The target is the flagellar basal body L-ring protein FlgH from Saccharopolyspora, possibly a single domain of it. Its sequence is: MLTASLLMLTAISSCAVGGEGEQQPPQAAPSTENIDPALAVENPKNLKGVADACQLLTPEQRTALQVDGAPEQADSLYKEPACSMEGDMLTARIEINSNQGGMTATHERKDNFDNFEPTEVAGYPAALVNFSDSLCSVIVGVSDTQSVDVYYAMNSGGAPEMNDGCGYAKKIAAEVVQNIPAA

The site spans several strands, neighboring loops and a stretch of helix. The starting design is a 71-residue minibinder: GFKKMDENSKKDGEVDNEVHKRISEILDEMKEEDPELFEERAEEFLEELVEEGYISKSYMNEVMYAIKAEQ

Predicted starting complex, target first:
């Protein structure tokens, strides 16, 4: 009886066994056959009008966030506007990604990152990537096709909340999102 | 050269801005010199930088994604 079960298991049903292959029909490339409601953006913003990513944090916001690096305009990997703020206390960087497909595309390429955790910033779908205790990147989907990447790293000890890499990265990202024009 | 990432910076989908600028310049030159072999040569170049500890694998993966998206 037991032996028969073991061998037949397979009969079918159980089948289980012999059926492995059919449970793996042709694997298409990563598919977005359904937009996850958690990734949908209800109040879209438009990054395409932002020529200077450094304006996404005002001087007053930088002071309040203790961003002590002078803002320097830069280019992202996608040749879009970025802002680098490399200081003694912290490093922050803002990268505009207006052509890379928003959070759906970010989720599809999650294996590009060392780690990946879905989250939310200011009511927008987001992801934490490449994070540790003292640093974090936050990618925020500001429309179904656009995102902004906000990097934070603690350099010298500041206020206690600044020791929480992802928590502080999200705090900076919330300020950045405030300054992005509505679509 | 490139500034190596230290162990406390293994964070590290990010490189400092000067390293990023230099890599971007090199990639632009590669693309101009041989557009047909650009993707292959860029991948080889970035893999070497990862192996020598100048950039992270995540940085390389994102650069290669950007290069492929231009196709």
């Amino acid at each position: 009886m037991l032996t028969a079960s073991l061998l037949m298991l397979t009969a079918i049903s159980s089948c289980a066994v012999g059926g492995e292959g059919e449970q793996q029909p042709p694997q298409a490339a990563p598919s977005t056959e359904n937009i996850d409601p958690a990734l949908a953006v209800e109040n879209p913003k438009n990054l395409k009008g932002v020529a200077d990513a450094c304006q996404l944090l005002t001087p007053e916001q930088r002071t309040a966030l203790q961003v002590d690096g002078a803002p320097e305009q830069a280019d992202s990997l996608y040749k879009e506007p970025a802002c680098s703020m490399e200081g003694d206390m912290l490093t922050a960087r803002i990268e505009i990604n207006s052509n890379q497909g928003g959070m759906t595309a970010t989720h599809e390429r999650k294996d590009n990152f060392d780690n990946f955790e879905p989250t939310e910033v200011a009511g927008y779908p987001a992801a934490l990537v490449n994070f540790s205790d003292s640093l974090c990147s936050v990618i925020v989907g500001v429309s179904d096709t656009q995102s902004v990447d906000v990097y934070y790293a603690m350099n010298s000890g500041g206020a206690p909340e600044m020791n929480d890499g992802c928590g502080y990265a999200k705090k900076i990202a919330a300020e950045v999102v405030q300054n992005i024009p509505a679509a | 050269g490139f500034k190596k990432m230290d162990e406390n910076s293994k964070k590290d989908g990010e490189v400092d801005n000067e390293v990023h600028k230099r890599i971007s310049e090199i990639l632009d030159e590669m693309k101009e010199e041989d557009p047909e072999l650009f993707e292959e040569r860029a991948e080889e170049f970035l893999e070497e930088l990862v192996e020598e500890g100048y950039i992270s694998k995540s940085y390389m993966n994102e650069v290669m994604y950007a290069i492929k998206a231009e196709q």

Binder helix 1 faces target E72, L77, K79, S84, E86 and R93, and the loop before it reaches target L135 and Y151. Helix 3 lies against target L77, Y78, R109, N112, F113 and N130. All structures and outcomes here are computed predictions, with no affinity measurements behind them. Mutations are always in the binder, and each variant is made from and compared with the reference, the best design up to that point.

E62L+Y65F ranks far lower than the starting design. In the reference, binder E62 forms a salt bridge with target R109, hydrogen bonds to Y78 and N112, and rests against F113, while binder Y65 leans on target Y78 and R109. The variant cannot be placed reliably. Losing the carboxylate is a plausible cause, although the tyrosine hydroxyl disappears too.

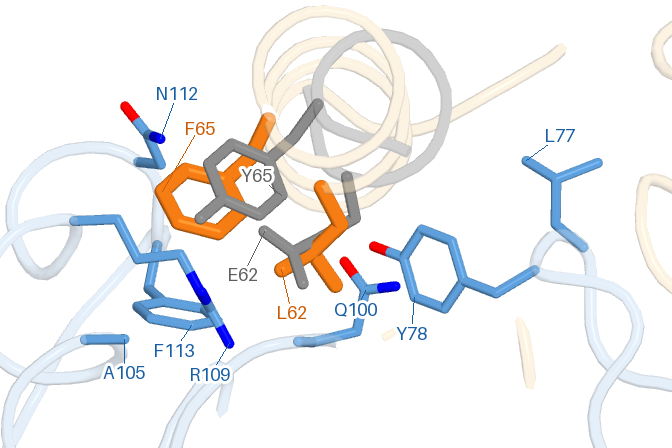
E62L+Y65F near target Y78, R109, N112 and F113, with old side chains in gray, new ones in orange and target residues in blue. Throughout, dashed lines are the polar contacts of just the one model drawn; some don't hold up in repeat predictions, and the text doesn't count them.

With K11L+N61E, predicted binding is greatly reduced. Binder K11 ordinarily touches target L135, and binder N61 hydrogen bonds to the backbone of target N112. Glutamate lacks asparagine's hydrogen-bond donor, which may matter here, but there is no dependable model of the new contacts.

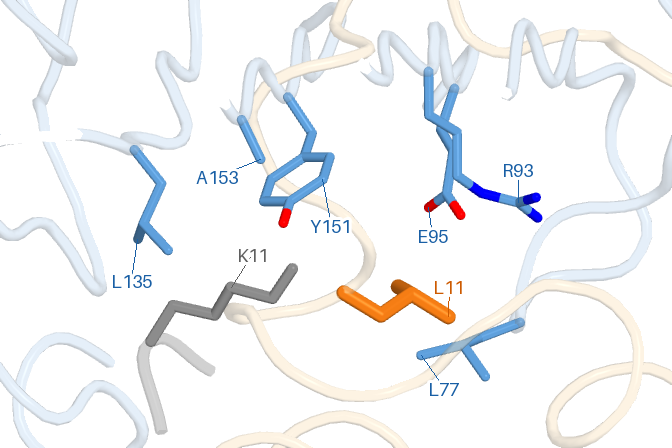
K11L laid onto the reference pose, near target L135 and Y151.

D12A+E62A also ranks much lower, and its binding mode is uncertain. Binder D12 only grazes target N130, L135 and Y151, so the likelier cost is at position 62, where alanine can make none of glutamate's polar side-chain contacts.

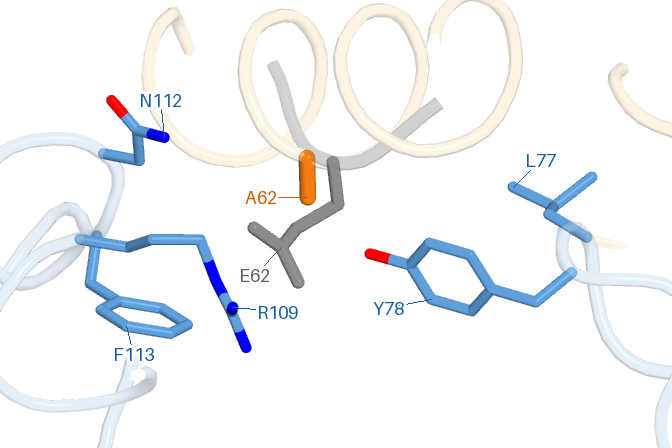
E62A with target Y78, R109, N112 and F113.

K21H+E62R sharply reduces predicted binding. Both original residues form salt bridges, binder K21 with target E72 and binder E62 with target R109. Histidine is mostly neutral, and arginine would bring a positive charge toward R109, so both pairings probably suffer. No convincing pose is available to check this.

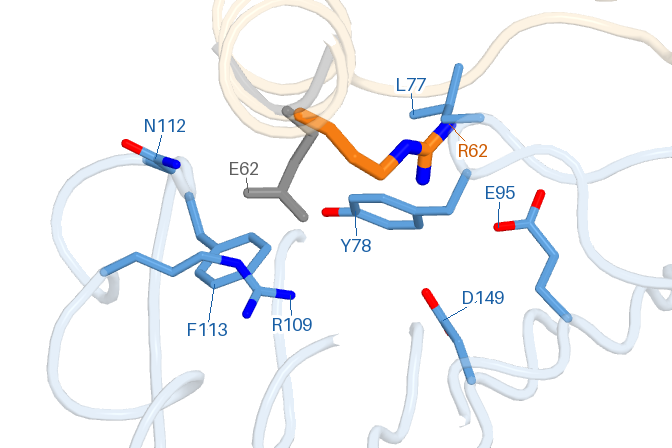
E62R superimposed on the reference pose, with target Y78, R109 and N112.

H20L+E62W ranks far below the reference. Binder H20 sits against target L77 and R93 beforehand, whereas neither new side chain can be located with confidence. A bulky, uncharged tryptophan seems a poor substitute for glutamate beside target R109, though its effect cannot be separated from that of H20L.

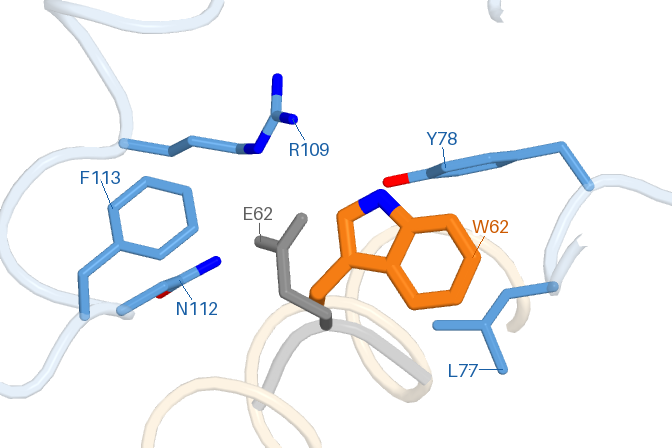
E62W overlaid on the reference pose, among target Y78, R109, N112 and F113.

For E62Q+Y65D, predicted binding is again strongly reduced, with no trustworthy pose. Glutamine keeps roughly the shape of glutamate but cannot form the salt bridge, and aspartate removes the ring that lies against target Y78 and R109. A negative charge at binder position 65 apparently does not compensate.

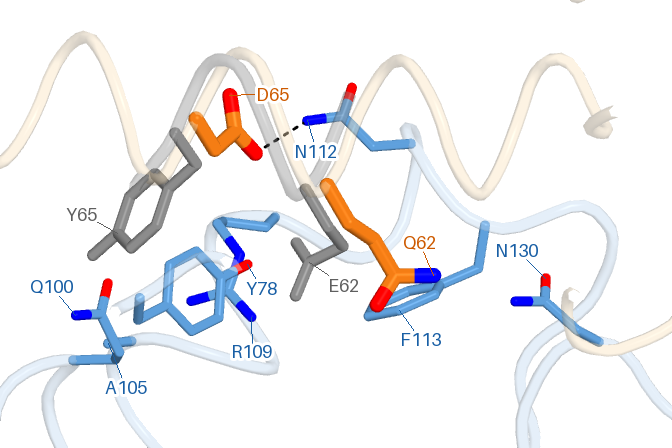
E62Q+Y65D beside target Y78, R109 and N112.

S24L+I26A improves predicted binding. Binder S24 gives up a hydrogen bond to target K79, and the leucine lightly brushes target D75, S76 and L77. Position 26 has no lasting target contact either way. Elsewhere, binder H20 gains a hydrogen bond to target R93, while binder E62 and Y65 lose their contacts with target Y78. These mixed changes do not fully explain the gain, though leucine favors helices more than serine does and may help seat helix 1. Both mutations are carried into the new reference.

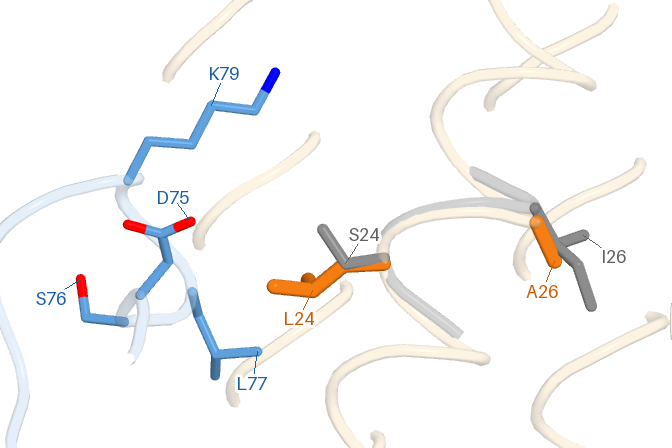
S24L+I26A with target D75, S76, L77 and K79.

V63F+Y65I ranks much lower than this reference, in which binder V63 contacts target L77 and binder Y65 contacts target P26 and R109. Phenylalanine may be too large to fit against L77, and isoleucine offers no flat ring for the arginine to lie on. The variant's placement is too uncertain to confirm either idea.

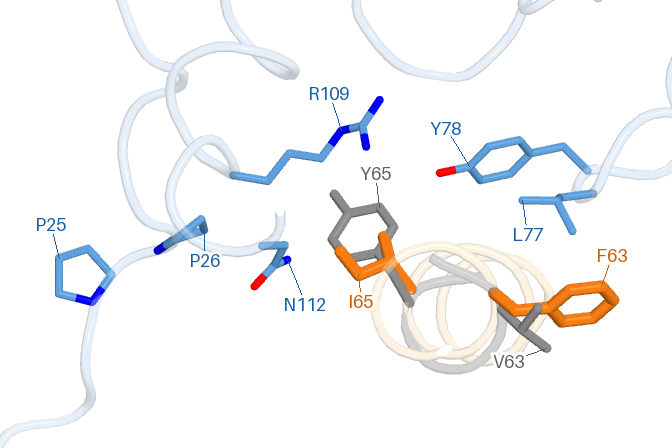
V63F+Y65I near target P26, L77, Y78 and R109.

Predicted binding is greatly reduced by E14P+N17D. Proline touches target R93 and Y151 but loses the backbone hydrogen bond that binder E14 makes to Y151. Binder N17 contacts target S84, bonds to R93 and has a backbone hydrogen bond with E86. Aspartate instead bonds to S84 and forms a salt bridge with R93, but puts negative charge beside E86. Binder H20 also loses its bond to target R93. Repulsion and lost hydrogen bonds may together outweigh the new salt bridge.

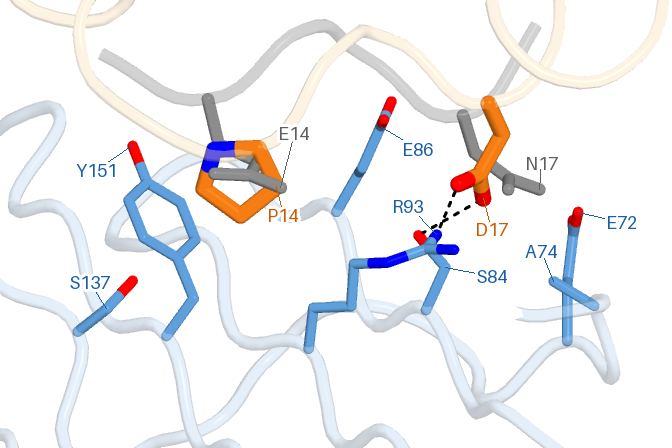
E14P+N17D with target S84, E86, R93 and Y151.

H20I+N61S ranks far lower. Isoleucine rests on target S76 and L77 but cannot reproduce histidine's hydrogen bonds to target R93 and the D75 backbone. Serine still touches target N112 without bonding to its backbone. The binder shifts, bringing its I23 and L24 onto target L77 and drawing its N17 off target S84 and E86. The added hydrophobic contact seems not to repay the polar losses.

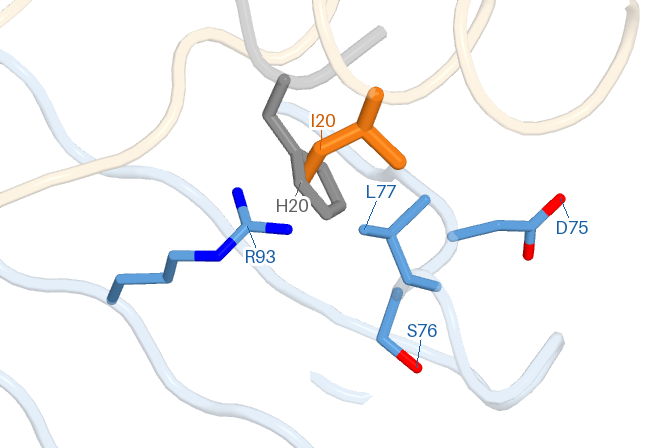
H20I beside target D75, S76, L77 and R93.

N17Y+H20S brings a large reduction in predicted binding. Tyrosine trades asparagine's partners, target S84, E86 and R93, for contact with A74 and a bond to the D75 backbone. The small serine scarcely reaches target L77, although binder L24 now settles against it. Neither mutated position bonds to target R93 any longer, which could explain the drop.

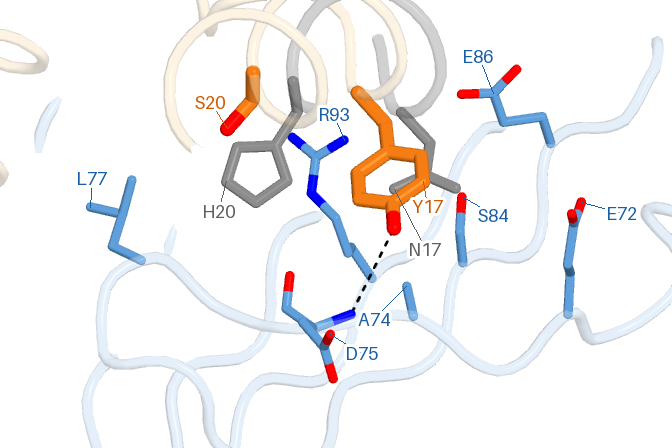
N17Y+H20S among target A74, D75, L77, E86 and R93.

D16K+E62Y ranks far beneath the reference and yields no reliable complex. Binder D16 has only marginal contact with target E86, while binder E62 pairs with target R109 and bonds to N112. Suspicion falls on position 62, since every replacement there has coincided with an uncertain pose, though always alongside a second mutation.

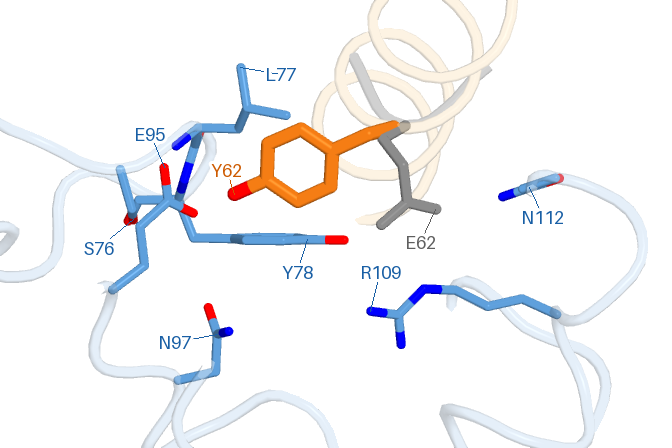
E62Y laid onto the reference pose, near target Y78, R109 and N112.

With H20F+N61R, predicted binding is much reduced. Arginine keeps the backbone bond to target N112 and adds a salt bridge to D114. However, the binder moves, and phenylalanine makes no sustained contact where histidine engages target D75, L77 and R93. The loss at position 20 probably exceeds any benefit at 61.

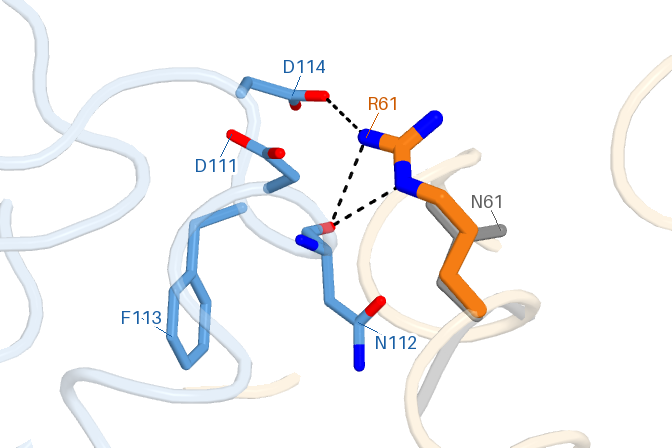
N61R with target D111, N112, F113 and D114.

D12F+H20L ranks much lower. Phenylalanine picks up contact with target N130, and leucine stays against target L77 but lacks histidine's hydrogen bonds. Binder N17 also parts from target S84 and E86. As with isoleucine, hydrophobic contact alone appears insufficient at position 20.

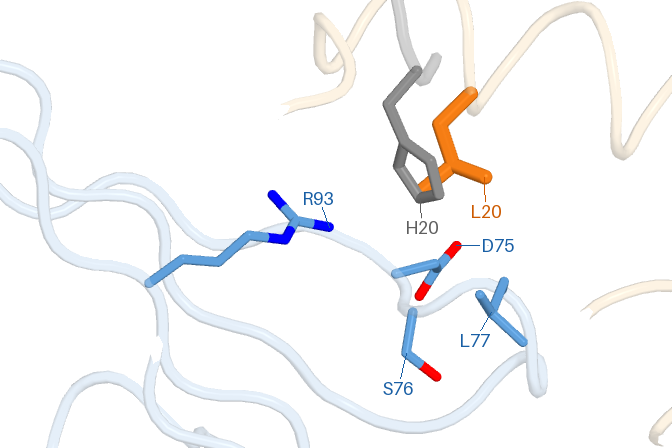
H20L near target D75, S76, L77 and R93.

Predicted binding is improved with E14Y+V63A. Binder E14 contacts target Y151 but sits close to the similarly charged target E95. Tyrosine removes that repulsion, lies against target E86, T91 and Y151, and hydrogen bonds to E86, although the backbone bond to Y151 goes. Alanine at 63 still reaches target L77. Binder L24 now nestles against target D75 and L77, and binder Y65 regains target Y78. Both the neutral ring at 14 and a closer fit around the smaller residue at 63 could contribute. This variant becomes the reference.

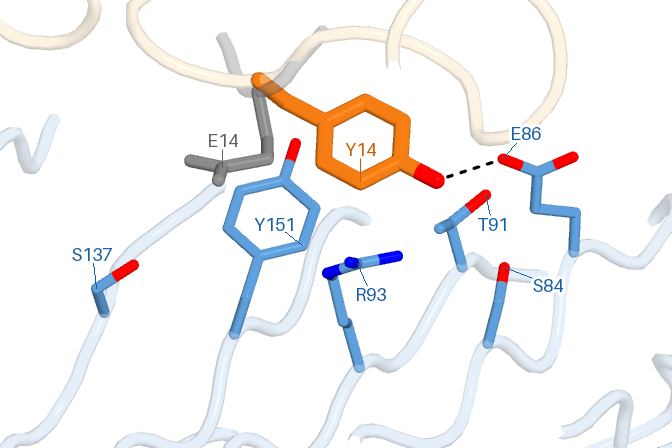
E14Y with target E86, T91, R93 and Y151.

D12N+L24S ranks lower. Asparagine gains contact with target N130 and L135. The restored serine recovers its hydrogen bond to target K79 but gives up leucine's packing against D75 and L77, and binder H20 loses its bond to target R93. This mirrors S24L+I26A and suggests that L24 helps position H20, although neither variant changes position 24 alone.

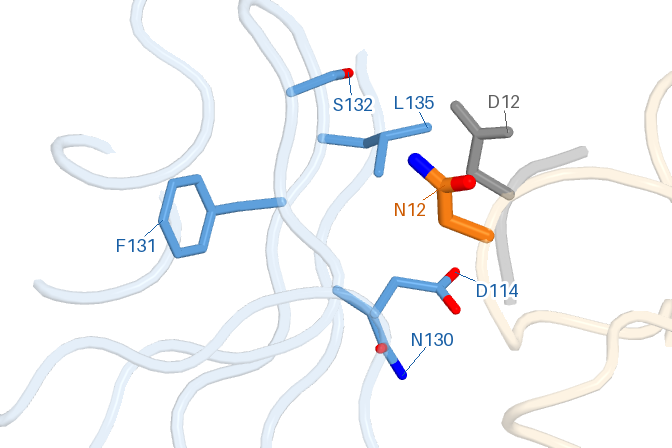
D12N beside target N130 and L135.

The best design overall is E14Y+S24L+I26A+V63A, which ranks far higher than the start and has a confidently predicted interface. Its sequence is: GFKKMDENSKKDGYVDNEVHKRILEALDEMKEEDPELFEERAEEFLEELVEEGYISKSYMNEAMYAIKAEQ

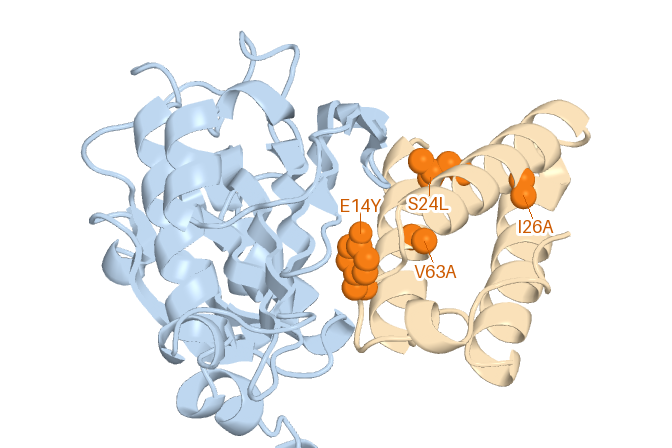
The whole final complex, with the target in pale blue, the binder in pale orange and side chains that differ from the start as orange spheres.

Against this target, the predictions favor well-placed polar groups around a hydrophobic patch at target L77 and Y78. On helix 3, that means glutamate at 62 for target R109 and N112, asparagine at 61 for the N112 backbone, and tyrosine at 65 against target Y78 and R109. On helix 1, it means asparagine at 17 and histidine at 20, both bonding to target R93, with leucine at 24 against target L77. The preferred combination also has tyrosine at loop position 14, facing target E86 and Y151, and a small residue at 63. Several supporting positions remain untested: binder D28 pairs with target K79, binder S58 bonds to target N112 and N130, and binder Y59 and A66 help cover target L77.

Because all mutations come in pairs, advice on single positions is an inference. With that limit, the predictions argue against removing the acid at 62, replacing the histidine at 20 with a hydrophobic or very short side chain, adding bulk at 63, and placing negative charge at 14 or 17, close to target E95 and E86.